# Binder design against a *Biomphalaria glabrata* phospholipase A2 domain-containing protein

The target is a phospholipase A2 domain-containing protein from *Biomphalaria glabrata*.

Target sequence: MTPLYFIISMLYINNVTATSKDTISKSMSDILGSLQNLVGTVKDYIGDEQGCVFQCPKGLKPYENKSHVKSSNGCGSFGFKLESHIRIKEMTKCCDEHDYCYDTCNKSKEKCDGKFKKCLADICKNIKGHLSKEAYEGCHHGVDMIYAATVALGCKPYRDAQAKACICLKRHSDL

Starting minibinder: SILMAILFQLFASFLNADDPGAKPLKLSLVDQALDAIDNIDDDDDDYYNSPAFKRFKKKFKKKLKKLKKFIKQ

Here is the predicted structure of the unmutated complex.
Amino acid sequence: MTPLYFIISMLYINNVTATSKDTISKSMSDILGSLQNLVGTVKDYIGDEQGCVFQCPKGLKPYENKSHVKSSNGCGSFGFKLESHIRIKEMTKCCDEHDYCYDTCNKSKEKCDGKFKKCLADICKNIKGHLSKEAYEGCHHGVDMIYAATVALGCKPYRDAQAKACICLKRHSDL
Amino acid sequence: SILMAILFQLFASFLNADDPGAKPLKLSLVDQALDAIDNIDDDDDDYYNSPAFKRFKKKFKKKLKKLKKFIKQ
Repeated sequence: MTPLYFIISMLYINNVTATSKDTISKSMSDILGSLQNLVGTVKDYIGDEQGCVFQCPKGLKPYENKSHVKSSNGCGSFGFKLESHIRIKEMTKCCDEHDYCYDTCNKSKEKCDGKFKKCLADICKNIKGHLSKEAYEGCHHGVDMIYAATVALGCKPYRDAQAKACICLKRHSDL
Repeated sequence: SILMAILFQLFASFLNADDPGAKPLKLSLVDQALDAIDNIDDDDDDYYNSPAFKRFKKKFKKKLKKLKKFIKQ
């Protein structure tokens, strides 16, 4: 376990025991407006960096590395305790599918991230009947925030996974 | 990353809004996100020093500060 994961775990343990001083003073609908602005801004700047793709060295093309064993790590730095465990299994499934997508040769990052967003949004849809209108809208804005951060931060992890999942060759017959 | 873990905690708060034992959304969670983005580990320093990441960091922090102010009102 890296020092980063240990620090994350300690922060979440302490946060769970925090005092009521941290209670929200605003309605969820007011929070939703702020979340939408946050997500929109991230997309605007990621758009300037469009085209996060994996490319082989000049003259070579990427083909599936059949010796590669796909792996997943759930939601990565998944450091919070199971006290908020409702729907954690569904979140972990979405993260595992996203990891496998990055780890599949010739899958585009854009499509992997889009599927991830949809997977998380489907969790919100599946529990809609148990949520107030405001909580349901907040759920979707939480998905948008995670999606924006995934787009912004995921280029290096994506290219690293593709580099393991692919083998670079001049042509398929050279396999 | 620490930032992704905090964003998932925020998301979980919305998923558990109807749970009698669920904790309310905490203002400190936004403060933790602000701290996390400032302290992203730069052991892979070329990525975290790129112009694209620096622009993302600046704008993301600005929006988190705006969210914090909005929650406190």

All structures and outcomes here come from modelling, so every statement about binding is a prediction, not a measurement.

## The loop before helix 3 and the middle of helix 1

The first round swaps Tyr47Ile in a binder loop, and computed binding goes down. Tyr47 hydrogen-bonds to the backbone of target Ala152, whereas the variant cannot be placed with confidence. Isoleucine's side chain cannot form hydrogen bonds, which may explain the loss.

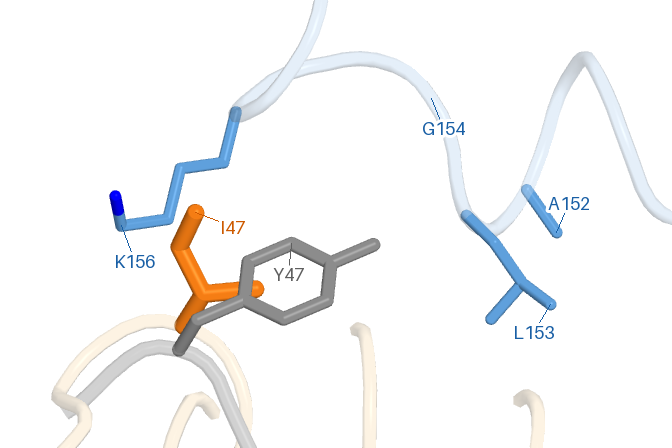
Tyr47Ile, laid onto the earlier pose near target Ala152 and Leu153, with the old side chain gray, the new one orange and target residues blue. Only one of the repeated predictions is pictured each time, with dashes for its possible hydrogen bonds; the text follows the consensus of the predictions, so the two can differ.

Leu15Glu, in binder helix 1, underperforms the starting design in silico. Leucine rests against target Met91, Ile123, Ile127 and Cys139, but glutamate only grazes Leu131 and Cys139. The binder shifts, and its Met4 and Phe14 each lose a contact. A charge probably suits this nonpolar patch poorly.

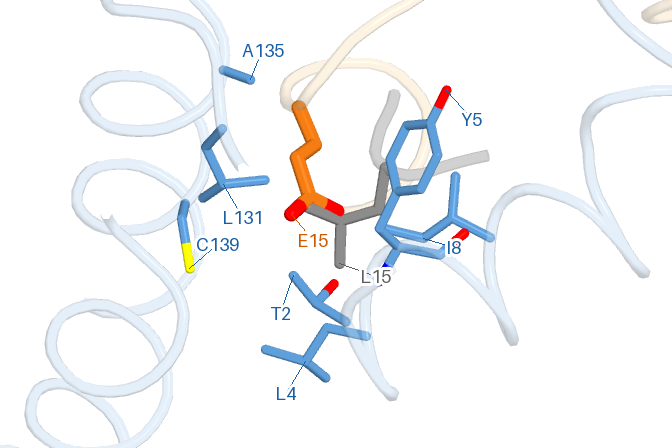
Leu15Glu near target Leu131, Ala135 and Cys139, with the old binder laid onto the new pose.

With Phe8Val, also in helix 1, the design scores below the start. The ring occupies a pocket lined by target Cys75, Met91, Cys95, Phe116 and Ile146. Valine leaves the binding mode uncertain, presumably because it is too small to fill that space.

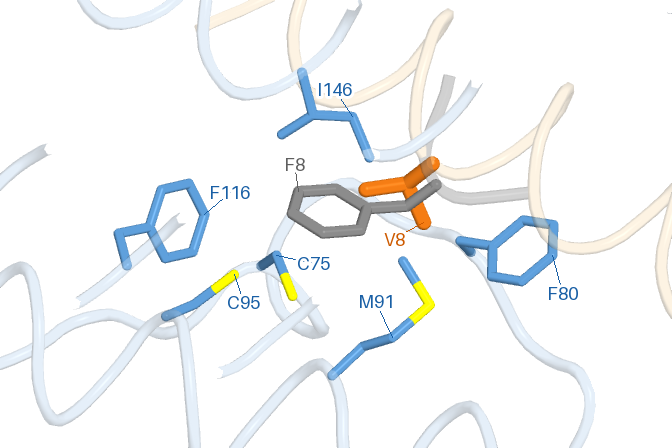
Phe8Val among target Cys75, Met91, Cys95, Phe116 and Ile146.

## Helix 3 and the C-terminus

Computed binding goes down sharply with Phe60Arg. This helix 3 phenylalanine lies against target Leu38, and with arginine no reliable complex emerges. Arginine is long enough to reach, but its charged tip is likely a poor partner for leucine.

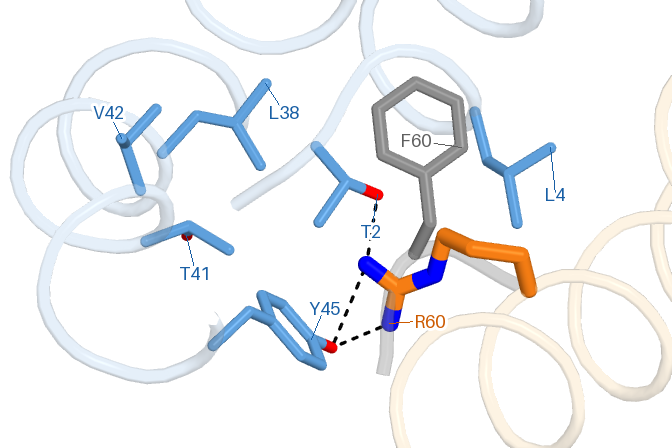
Phe60Arg near target Leu38, Thr41, Val42 and Tyr45.

Gln73His, at the binder's C-terminus, underperforms in silico. Gln73 has no lasting contact with the target, yet the variant's placement is uncertain. The contacts offer no explanation, and the starting design remains the running best.

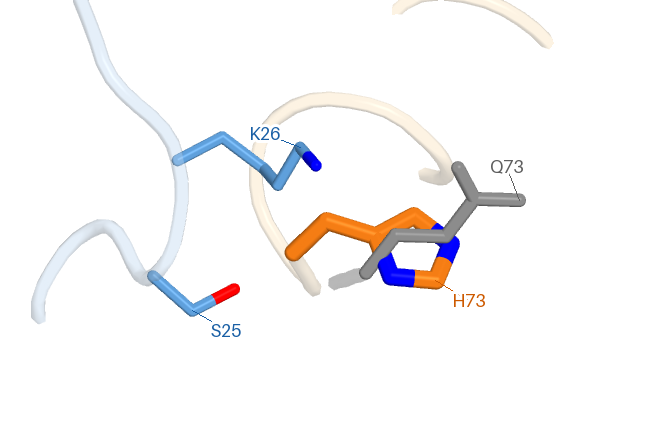
Gln73His, laid onto the earlier pose near target Ser25 and Lys26.

## Helix 1 and the binder's loops

The next round pairs Phe14Gln in helix 1 with Asp41Ser in a loop, and the result scores above the start. Phe14 touches target Met28, Gly138 and Cys139, of which glutamine keeps only Gly138. The binder moves, and its Leu15 leaves target Met91. Neither residue at binder position 41 engages the target steadily.

Fewer contacts do not explain a gain, and this round cannot credit either swap alone. Both carry forward in the new running best.

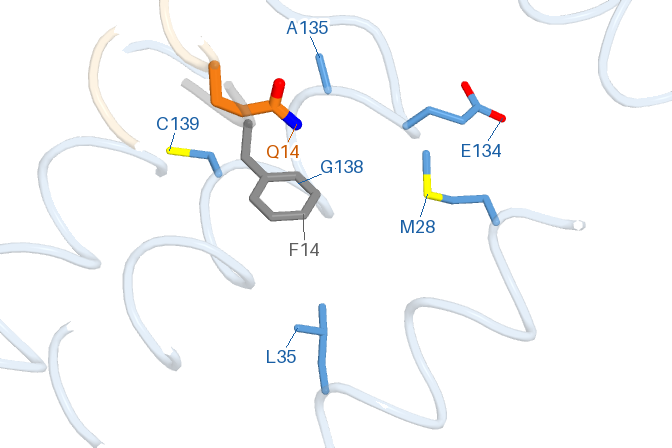
Phe14Gln near target Met28, Gly138 and Cys139.

Leu15Lys scores far below the running best. Leucine, now against target Arg87 and Ile127, gives way to a lysine that meets Ile24 in a shifted complex. Additions elsewhere, including a salt bridge from binder Asp45 to target Arg159, do not compensate. Since both charges fare badly at position 15, nonpolar character is probably what matters.

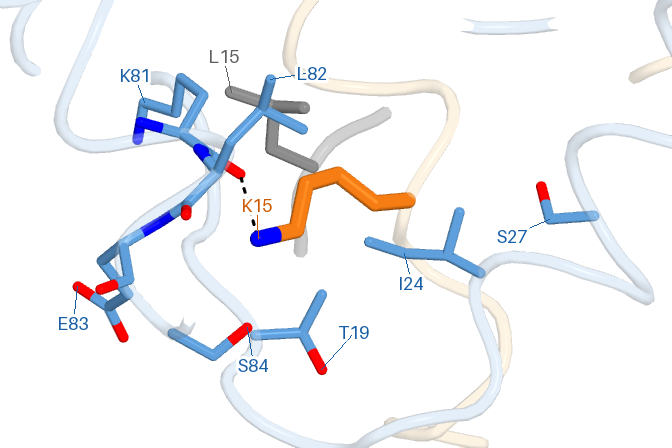
Leu15Lys near target Ile24 and Leu82, with the old binder laid onto the new pose.

When Asp18Leu is made in the loop after helix 1, computed binding goes down. Aspartate has no consistent partner, while leucine reaches target His130 and Leu131, and binder Arg55 gains target Tyr45. These added contacts leave the decline unexplained.

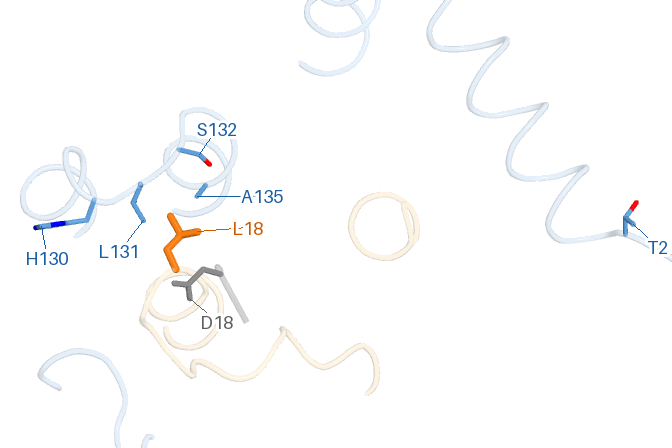
Asp18Leu beside target His130 and Leu131.

Phe8Tyr outperforms the running best in silico and is kept. Tyrosine retains target Cys75, Met91, Cys95, Phe116 and Ile146, but gives up Phe80 and Leu120. As the binder shifts, its Met4 reaches target Thr150, and its Leu15 loses Ile127 while gaining a backbone hydrogen bond with Arg87.

Unlike valine, tyrosine preserves a large ring in the pocket. No hydrogen bond appears for its hydroxyl, so the benefit may lie in how it seats the helix.

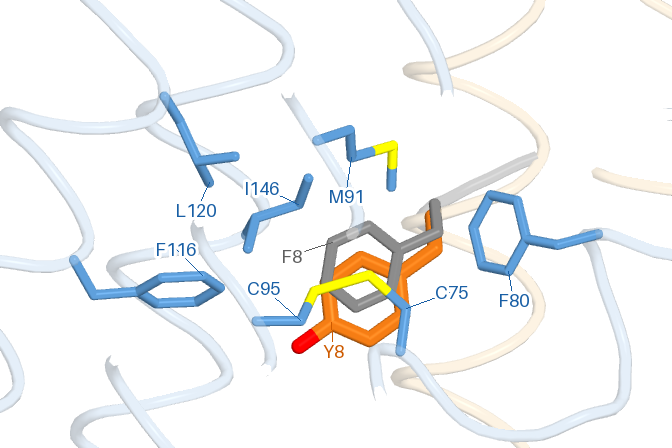
Phe8Tyr among target Cys75, Met91, Cys95, Phe116 and Ile146.

## The contact face of helix 3

Phe56Ser underperforms in silico by a wide margin. The ring spans target Leu38, Val42, Ala148, Ala149 and Ala152, and without it the model settles on no dependable arrangement. Small alanines leave room for a bulky partner, and a short, polar serine probably leaves that surface uncovered.

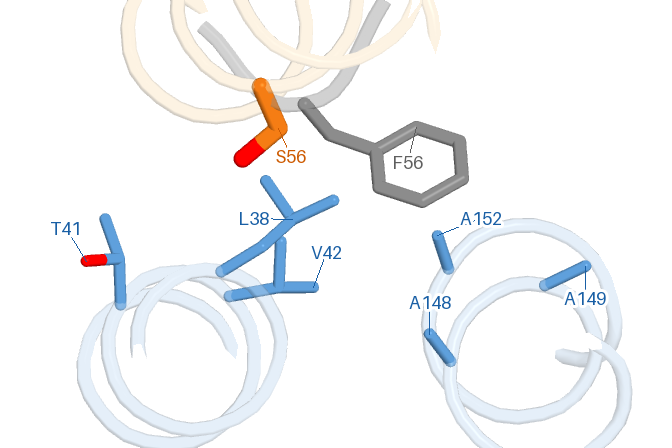
Phe56Ser, laid onto the earlier pose near target Leu38, Val42, Ala148, Ala149 and Ala152.

For Lys63His, computed binding goes down steeply. Lysine touches target Leu35, and histidine keeps that contact while adding Ser34. The repositioned binder also gains contacts through its Gln14, Tyr48 and Leu67, so the contacts do not account for the drop. Lysine's flexibility or charge may matter.

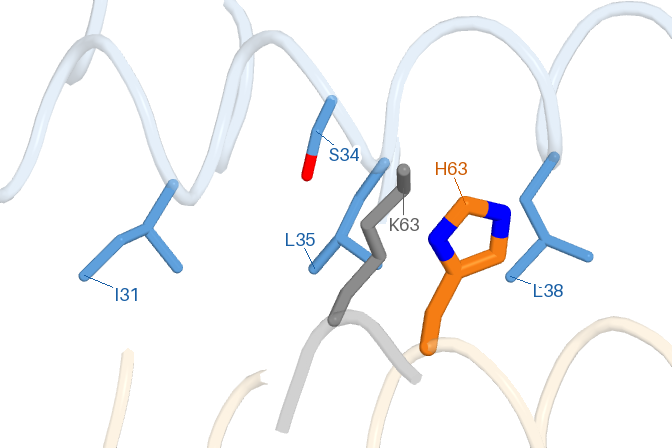
Lys63His near target Ser34 and Leu35.

Phe53Met scores about level with the running best. Both side chains lie against target Ala152 and Leu153, although the binder shifts and its Tyr48 gains a hydrogen bond to the backbone of target Lys156. This site seems to accept a sizeable nonpolar group with or without a ring. The swap is not carried forward.

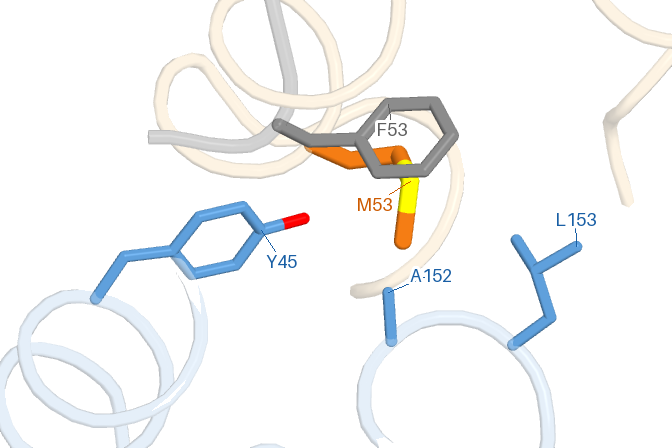
Phe53Met beside target Tyr45, Ala152 and Leu153.

## The N-terminal turns of helix 1

With Leu3Arg, the design scores far below the running best. Binder Leu3 rests on target Leu153, and the arginine variant has no trustworthy docked position. Putting a charge into a leucine-to-leucine contact is a plausible cause.

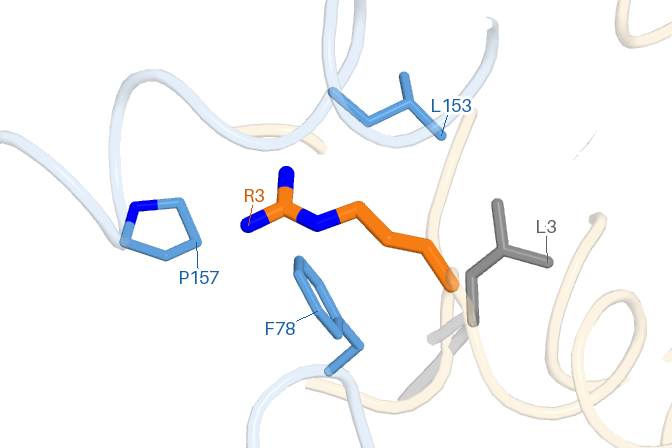
Leu3Arg near target Phe78, Leu153 and Pro157.

Leu7Ile and the loop swap Tyr47Val are tried together, and computed binding goes down markedly. Beforehand, Leu7 touches target Ile146, while Tyr47 lies against target Ile46 and Ala152 and hydrogen-bonds to the latter's backbone. Afterwards the complex is poorly defined. The result echoes Tyr47Ile, but either swap could be responsible.

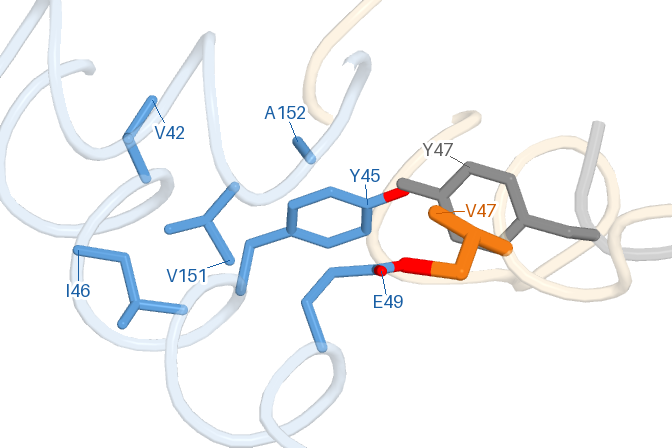
Tyr47Val near target Tyr45, Ile46 and Ala152.

Ala5Leu strongly underperforms in silico. Alanine fits against target Phe78, whereas leucine only brushes Cys75, Gly76 and Phe78. The binder shifts, and its Tyr47 stops packing against target Ala152. There may be too little room beside this target loop for a larger side chain.

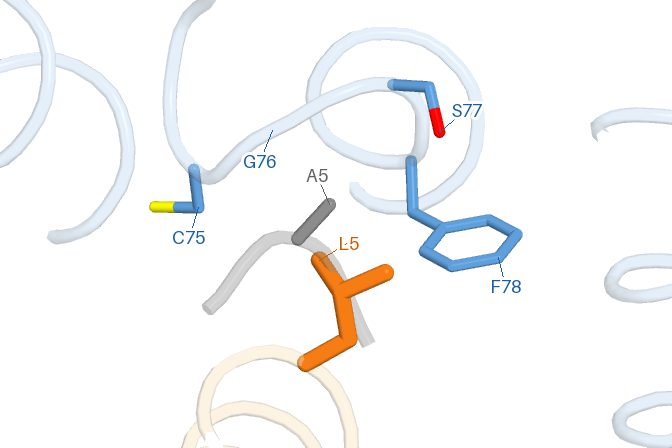
Ala5Leu beside target Cys75, Gly76, Ser77 and Phe78.

The combination of Leu3Phe and Leu7Ile scores far below the running best. Each position keeps its target partner, Leu153 and Ile146 respectively. However, the binder moves, its Met4 loses target Thr150, and its Tyr47 no longer packs against Ile46 or Ala152. Shape may matter even among nonpolar residues, although Leu7Ile is never tested alone and the blame cannot be divided.

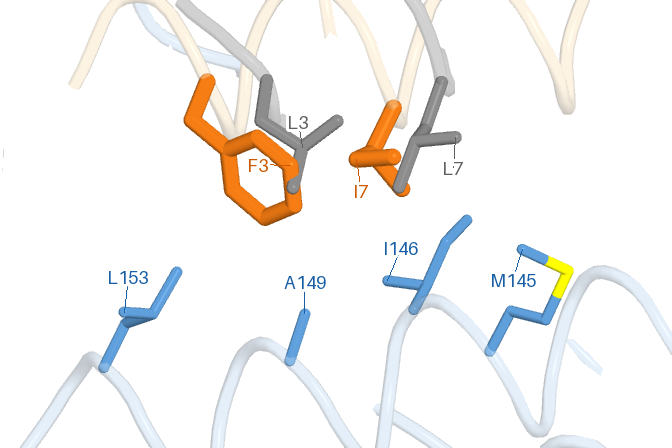
Leu3Phe and Leu7Ile near target Met145, Ile146, Ala149 and Leu153.

## Aromatic sites on helices 3 and 1

Under Phe60Ile, computed binding goes down substantially. Phenylalanine reaches target Leu38 and Met145, but isoleucine holds no stable contact. In the shifted complex, binder Ile40 loses target Leu153, while binder Tyr47 and Phe53 lose their packing against Ala152. Taken with the arginine result, this suggests that the site needs both reach and a broad nonpolar face.

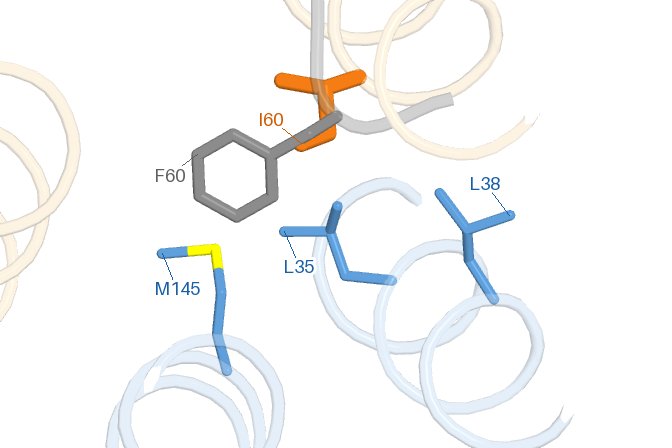
Phe60Ile near target Leu35, Leu38 and Met145.

Gln14Phe restores the starting residue and outperforms the running best in silico, so it is kept. Glutamine only skims target Met28 and Gly138, while the ring lies against Gly138 and Cys139, plausibly using the room that glycine leaves. The binder shifts so that its Phe60 gains target Ala148 and its Lys63 and Leu64 gain Met145. Binder Met4 and Tyr47 give up some packing.

This hints that Asp41Ser supplied the earlier paired gain, although the intervening arrival of Tyr8 prevents a clean comparison.

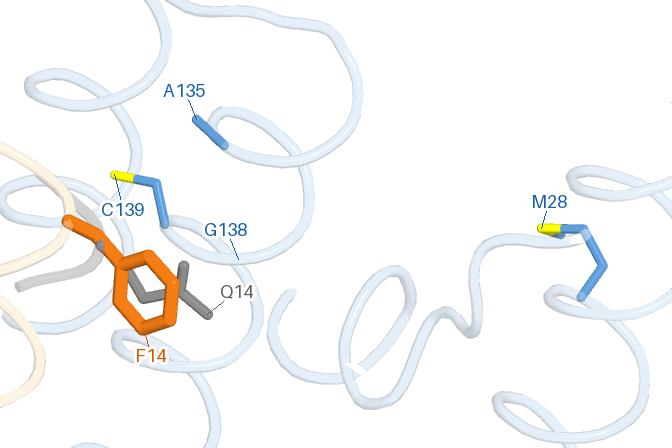
Gln14Phe near target Met28, Ala135, Gly138 and Cys139.

## The interface as a whole

The best design overall differs from the start only by Phe8Tyr and Asp41Ser. It scores far above the start, and its interface is predicted with confidence.

Final sequence: SILMAILYQLFASFLNADDPGAKPLKLSLVDQALDAIDNISDDDDDYYNSPAFKRFKKKFKKKLKKLKKFIKQ

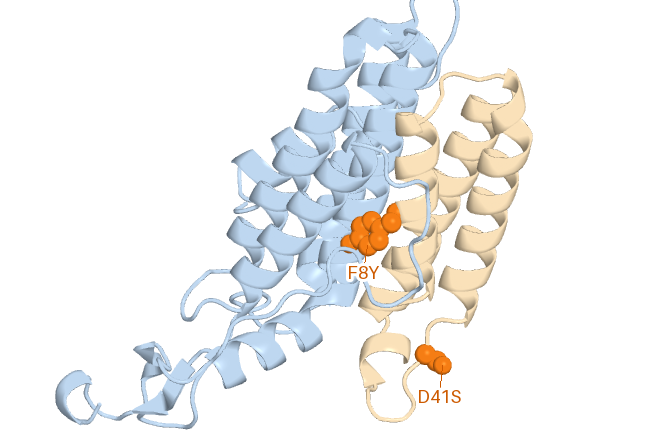
The final complex, with the target pale blue, the binder pale orange and the changed side chains, Tyr8 and Ser41, as orange spheres.

The predictions favor a largely nonpolar interface built on two binder helices. On helix 1, position 8 calls for a large ring, with tyrosine the best of those tried, in the target pocket of Cys75, Met91, Cys95, Phe116 and Ile146. Binder Phe11, never varied, covers a neighbouring patch that includes target Leu120, Cys124 and Val143. Phenylalanine is preferred at position 14, over target Gly138 and Cys139, and leucine at position 15, against Arg87, Ile123 and Ile127. Position 5 is best left small, and nothing tried improves on the leucines at 3 and 7.

On helix 3, the models favor phenylalanines at 56 and 60, covering the target surface around Met145, Ala148, Ala149 and Ala152. Position 53 accepts phenylalanine or methionine against target Leu153, and position 63 prefers lysine to histidine. Polar contacts supplement this packing: binder Tyr47 hydrogen-bonds to the backbone of target Ala152, and binder Arg55 forms a salt bridge with target Asp44. Serine at binder position 41 is worth retaining, though its role is unresolved.

The predictions argue against charges at binder positions 3, 15 and 60, against smaller side chains at 8, 47, 56 and 60, and against extra bulk at 5. They also caution against judging a swap by added contacts alone, since Asp18Leu and Lys63His both touch more of the target while lowering computed binding.